Recognizing a strand surface on a DUF3168 protein

An exposed protein surface that mixes aromatic rings, small side chains and charged groups poses a problem of balance: a partner has to cover the nonpolar patches while compensating the polar groups it takes away from water. The site studied here, formed mostly by strands and loops, belonged to a DUF3168 domain-containing protein from Bacillota. All structures and binding effects were calculated by a model, and none was measured.

Target sequence: MIKLRKELLSLLNALHPRVYYQDAPDNAQYPYIVFDFPTSSFDGGGLEVVTVDIDGWARPKDGDTTELELLMEKIKDIDKTTCSNDGFAATFYLENRLALTDDDKKIKRRKFIFQARVFDRS

Starting minibinder, 70 residues: SPKPLESPAERRAYLRSLEFYLESRLRGAGPDDPKELASLHHMIAYFVGQFPESPVLRELLRRVREKRAQ

Structure prediction before any mutation:
Amino acid sequence: MIKLRKELLSLLNALHPRVYYQDAPDNAQYPYIVFDFPTSSFDGGGLEVVTVDIDGWARPKDGDTTELELLMEKIKDIDKTTCSNDGFAATFYLENRLALTDDDKKIKRRKFIFQARVFDRS
Amino acid sequence: SPKPLESPAERRAYLRSLEFYLESRLRGAGPDDPKELASLHHMIAYFVGQFPESPVLRELLRRVREKRAQ
Repeated sequence: MIKLRKELLSLLNALHPRVYYQDAPDNAQYPYIVFDFPTSSFDGGGLEVVTVDIDGWARPKDGDTTELELLMEKIKDIDKTTCSNDGFAATFYLENRLALTDDDKKIKRRKFIFQARVFDRS
Repeated sequence: SPKPLESPAERRAYLRSLEFYLESRLRGAGPDDPKELASLHHMIAYFVGQFPESPVLRELLRRVREKRAQ
């Protein structure tokens, strides 16, 4: 998972400066991206299929989600991207889009679920 | 550095999994999906270098190039 984390962090940082693995700091500036790998499965050979959660978080004035929506559109470009280096290769596929609600109505959250198809000998 | 596969059996199992996956992707990739074809071409080319003994990977490389040219 370390190589997959580093590659995805690099891809997302090319799109936005505030990207966090698993948790954002309490004082994180909005908007920001959080990603995680909640589950994976193996085929018994070389393939690992990883579920990838990617969330955009915003606290917009007047509830206007346009900036967050534009950020999420940039994240869609990860779909069908292949990364490779030193015994590692992965391709990302966008699987689901979710709009999530939060207890604080001023916080807006959008989620993509990707699958990463990973071959890793590192 | 990539870890060496521990045995010939491990190398064959890994290679079969890889060949099956890439062939399946290529079959599902239409000429109207250039981003998928480019992504697949990248992955096939990378693994042709890792497994020069595989005639299957070399054939997949030829096929993805041909499909991209359509």

The binder lay against the site with two helices and its N-terminal loop. Each mutant was made from the current lead, initially this starting design, and compared with it.

L5F+H42E was predicted to bind much worse. In the binder, Leu5 had rested on target Arg121, and His42 had touched target Thr82 and hydrogen-bonded to Ser84. The mutant had no reliable pose, so neither substitution could be singled out.

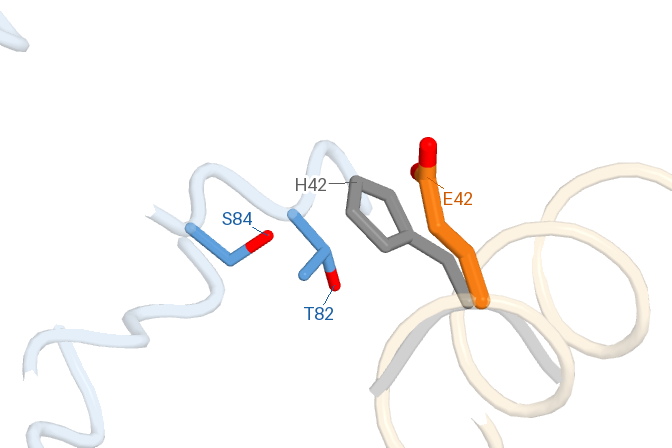
H42E near target Thr82 and Ser84, overlaid on the earlier pose, with the old side chain gray, the new one orange and target residues blue. Dashes in these pictures mark polar contacts in a single prediction; the text counts only contacts that most of the models share.

R25W+H42E was disfavored by the calculation. Binder Arg25, on the first helix, had hydrogen-bonded to target Thr91 and Tyr93. A rigid indole may have served those hydroxyls poorly, but the placement was uncertain and position 42 had also changed.

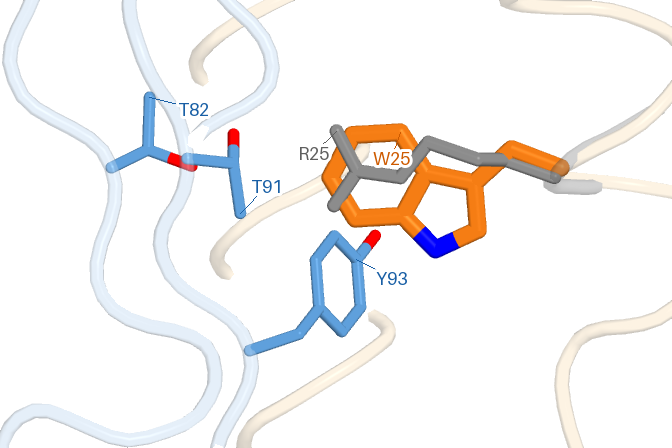
R25W near target Thr82, Thr91 and Tyr93.

With Y21M+R25K, the modelled interaction became much weaker. Binder Tyr21 had lain against target Arg117 and Phe119. The mutant gave up both that ring and the neighboring guanidinium group, and yielded no dependable complex.

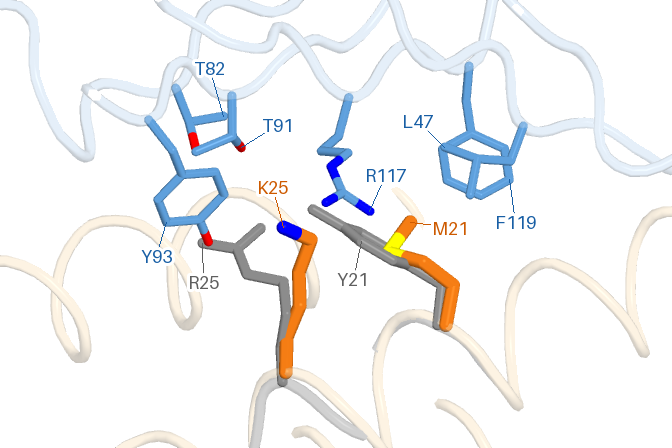
Y21M+R25K, overlaid on the earlier pose, near target Thr91, Tyr93, Arg117 and Phe119.

E36D+Y46E was far less likely to bind, by the model, which found no convincing pose. On the binder's second helix, Glu36 had reached target Lys80 and Tyr93, while Tyr46 had covered Ser84 and Ala89 and hydrogen-bonded to the adjoining loop backbone. A shorter reach, or a charge in place of a ring, could have been responsible.

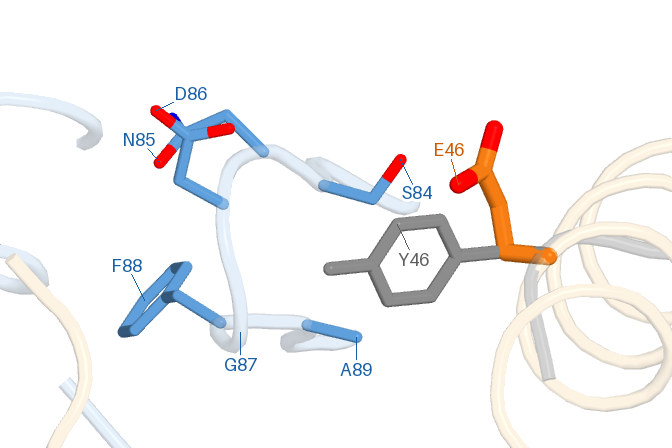
Y46E, overlaid on the earlier pose, near target Ser84 through Ala89.

The calculation also strongly disfavored S17I+Y46Q. Binder Ser17 had hydrogen-bonded to target Asp43 and the backbone of Gly46, which isoleucine's side chain cannot do. The ring at binder position 46 was gone too, and without a trustworthy pose the two losses could not be separated.

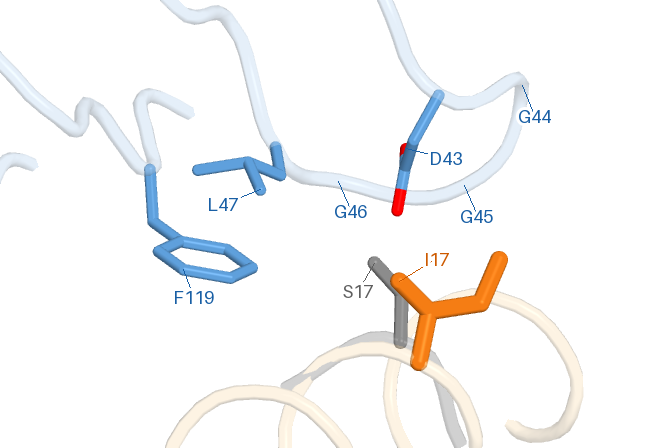
S17I, overlaid on the earlier pose, near target Asp43 through Leu47.

For M43Y+Y46L, predicted binding fell sharply. Binder Met43 had fitted against target Ala89 and Phe119, where tyrosine might have been too bulky, and leucine could not copy the polar contacts of binder Tyr46. No firm pose emerged to test either idea.

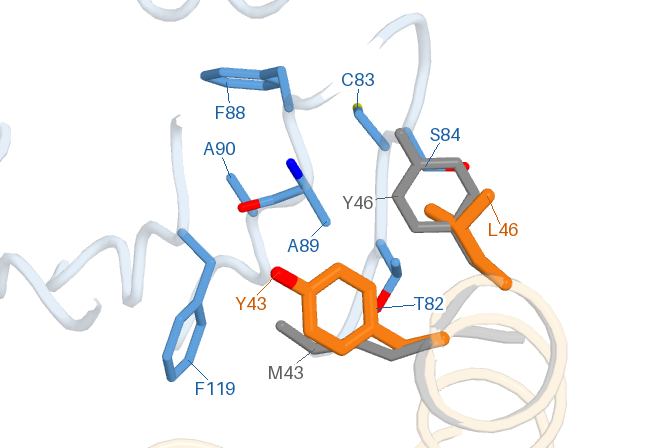
M43Y+Y46L, overlaid on the earlier pose, near target Ser84, Ala89 and Phe119.

Y21E+H42E was predicted to bind much better and became the current lead. Binder Glu21 kept the contacts with target Arg117 and Phe119, reached Leu47, and formed a salt bridge with Arg117. Binder Glu42 simply reproduced the histidine's contacts. Nearby, binder Arg25 traded its hydrogen bond to target Tyr93 for packing and approached Arg117, while binder Arg11 no longer lay near the like charge of target Arg121. The salt bridge was the most plausible source of the gain, although neither substitution was tested alone.

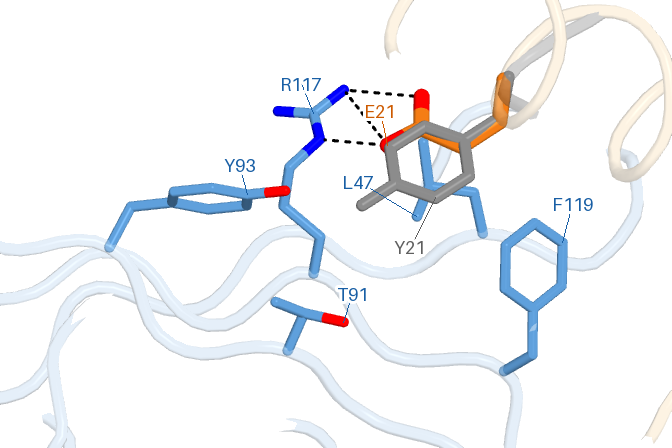
Y21E near target Leu47, Arg117 and Phe119.

L5F alone strengthened the modelled interaction and was carried forward into the new lead. Like leucine, binder Phe5 lay against target Arg121, but an aromatic face may suit a flat guanidinium group better. That arginine also gained a hydrogen bond to the backbone of binder Pro4 and a salt bridge with binder Glu10, while losing its bond to binder Gln50. The same substitution had been part of a disfavored pair, which showed how little a double mutant reveals about either member.

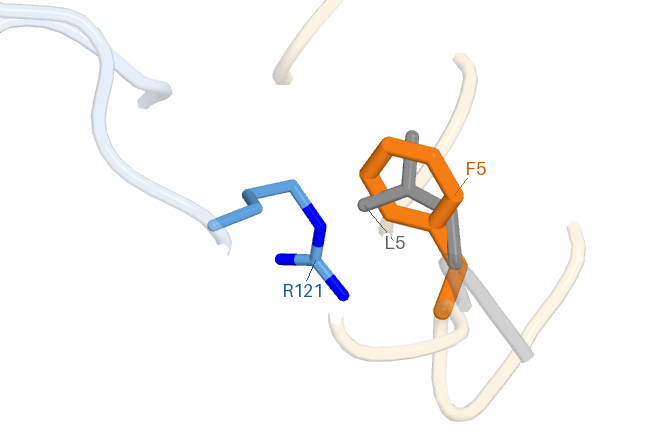
L5F beside target Arg121.

S24R+Y46F was much less likely to bind, by the model. The binder adopted a different pose, with its Phe46 against target Gly45, Leu47 and Phe119, away from the tyrosine's site at Ser84, Asn85 and Ala89. Binder position 24, previously without a steady partner, only grazed target Ser84.

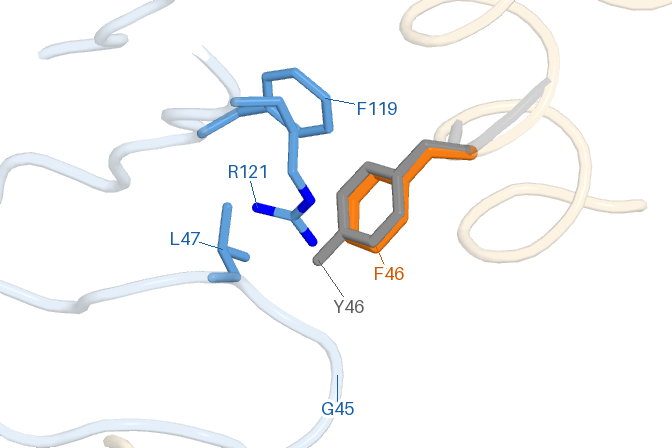
Y46F near target Gly45, Leu47 and Phe119, with the old binder overlaid on the new pose.

E36H was predicted to bind worse. Binder His36 retained the contacts with target Lys80 and Tyr93, including the hydrogen bond, but binder Ser39 lost a bond to the backbone of target Thr82. Removing a negative charge beside the lysine may also have been costly.

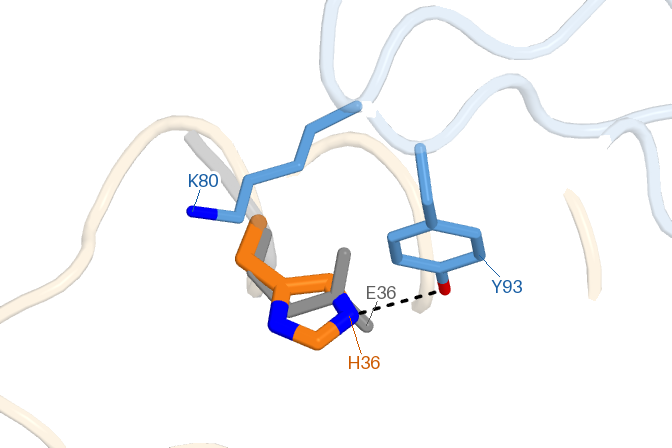
E36H near target Lys80 and Tyr93.

R25T weakened the modelled interaction greatly. Binder Arg25 had hydrogen-bonded to target Thr91 and lain along Tyr93 and Arg117, whereas the short threonine scarcely reached Tyr93. Binder Tyr14, Glu21 and Glu36 lost contacts as well. The long side chain apparently supported its surroundings enough to outweigh any repulsion from target Arg117.

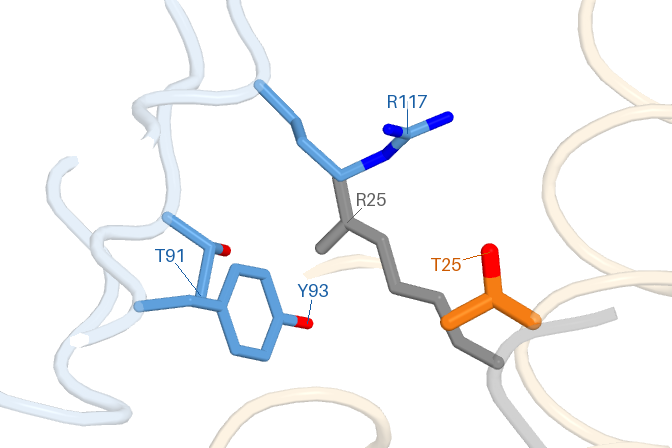
R25T near target Thr91, Tyr93 and Arg117.

S24R alone left predicted binding about the same. The new arginine brought a like charge near target Arg117, and small gains and losses elsewhere seemed to cancel. It was therefore unlikely to explain the S24R+Y46F result by itself, and it was not retained.

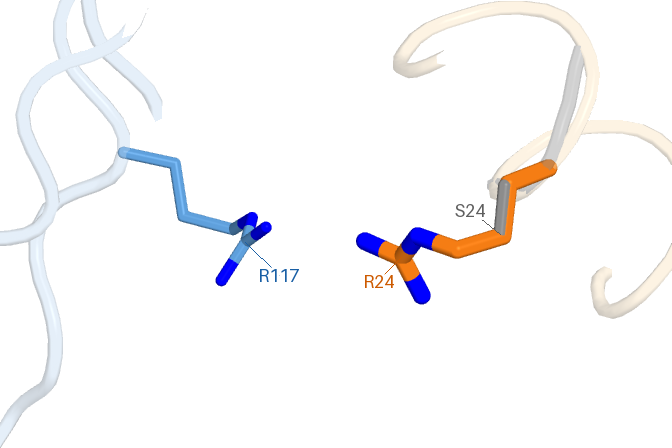
S24R near target Arg117.

E36H+Y46F was disfavored by the calculation. Binder His36 behaved as before, and this time binder Phe46 stayed on target Ser84, Asn85 and Ala89, without the hydroxyl's bond to the Gly87 backbone. Because E36H alone had been similarly disfavored, the value of that hydroxyl remained unclear.

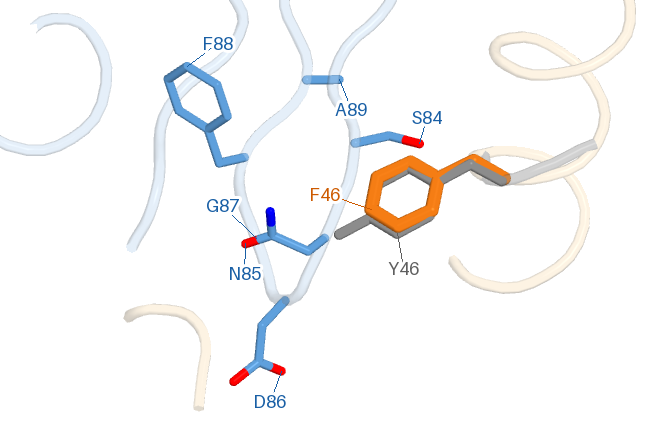
Y46F near target Ser84 through Ala89.

With E42P, the binder was less likely to bind, by the model. Its position 42 lost contact with target Thr82, and packing by binder Glu36 and Tyr46 diminished. Proline cannot donate a backbone hydrogen bond and probably distorted the second helix.

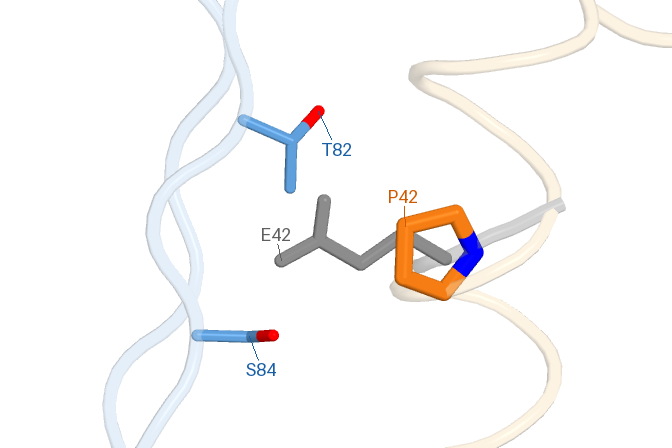
E42P near target Thr82 and Ser84.

S24R+S39A was predicted to bind far worse. Binder Ser39 had hydrogen-bonded to the backbone of target Lys80 and to both the backbone and side chain of Thr82. In the altered pose, binder Ala39 merely brushed target Asp86 and Gly87, and binder Arg24 found no steady partner. Since S24R alone had been neutral, the missing hydroxyl was the likelier cause.

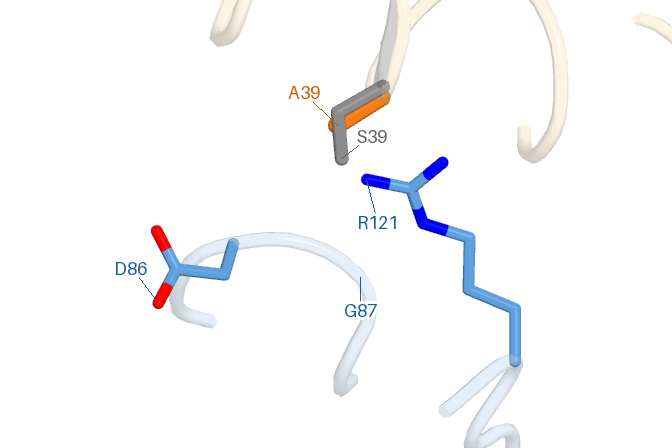
S39A near target Asp86, Gly87 and Arg121, with the old binder overlaid on the new pose.

A13S made no appreciable difference to the modelled interaction and was not kept. Binder Ala13 had only skimmed target Gly45, and serine did little more with Gly44 and Gly45, as suited a peripheral position.

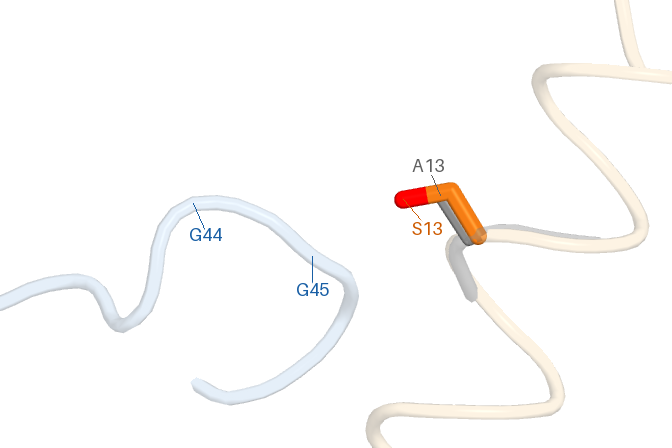
A13S near target Gly44 and Gly45.

F47R was strongly disfavored by the calculation. Binder Phe47 had covered target Ala89 and Phe119. No credible pose was found for the mutant, consistent with the cost of burying a charge against a nonpolar patch.

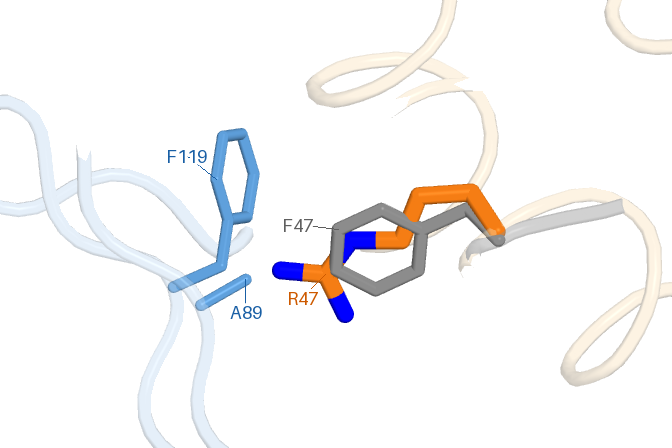
F47R, overlaid on the earlier pose, near target Ala89 and Phe119.

F20R+E36H gave a weaker modelled interaction. Binder position 20 had no lasting target contact with either side chain, and the changes matched those of E36H alone, suggesting that the histidine accounted for the decline.

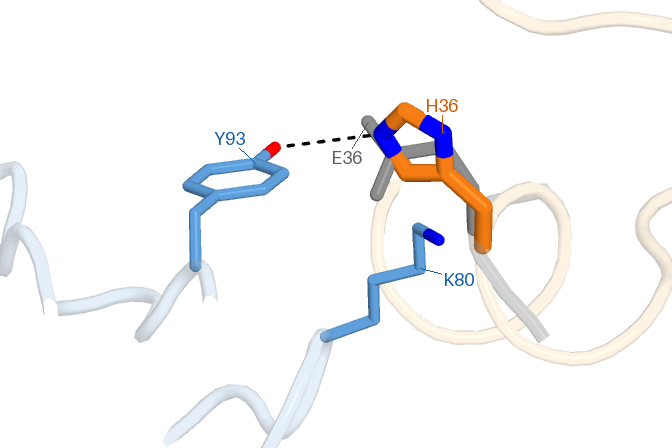
E36H near target Lys80 and Tyr93.

The best design overall thus carried L5F+Y21E+H42E. It had a confidently modelled interface and was predicted to bind much better than the starting design.

Final sequence: SPKPFESPAERRAYLRSLEFELESRLRGAGPDDPKELASLHEMIAYFVGQFPESPVLRELLRRVREKRAQ

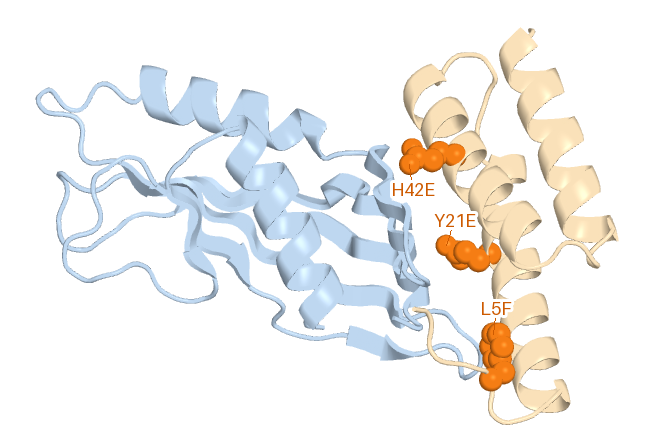
The final complex, with the target pale blue, the binder pale orange and the substituted side chains as orange spheres.

The predictions favored a nonpolar center surrounded by matched polar groups. Target Ala89 and Phe119 were covered by binder Tyr14, Leu18, Met43, Tyr46 and Phe47, of which the last was tested alone and did not tolerate arginine. Target Arg121 was well served by an aromatic ring at binder position 5, with Glu10 nearby, and target Arg117 by a carboxylate at 21, though that arrived together with Glu42. Around target Lys80, Thr82, Thr91 and Tyr93, the calculation favored a long arginine at binder position 25, glutamate at 36 and, by inference, a small hydroxyl at 39. Ser17 and Tyr46 of the binder hydrogen-bonded to target loops, but were replaced only in pairs. Binder positions 13 and 24 offered little with the residues tried. The changes to avoid, by these predictions, were charge in the nonpolar center, proline within the second helix, and shortening or removing the polar side chains that reached the target's strands.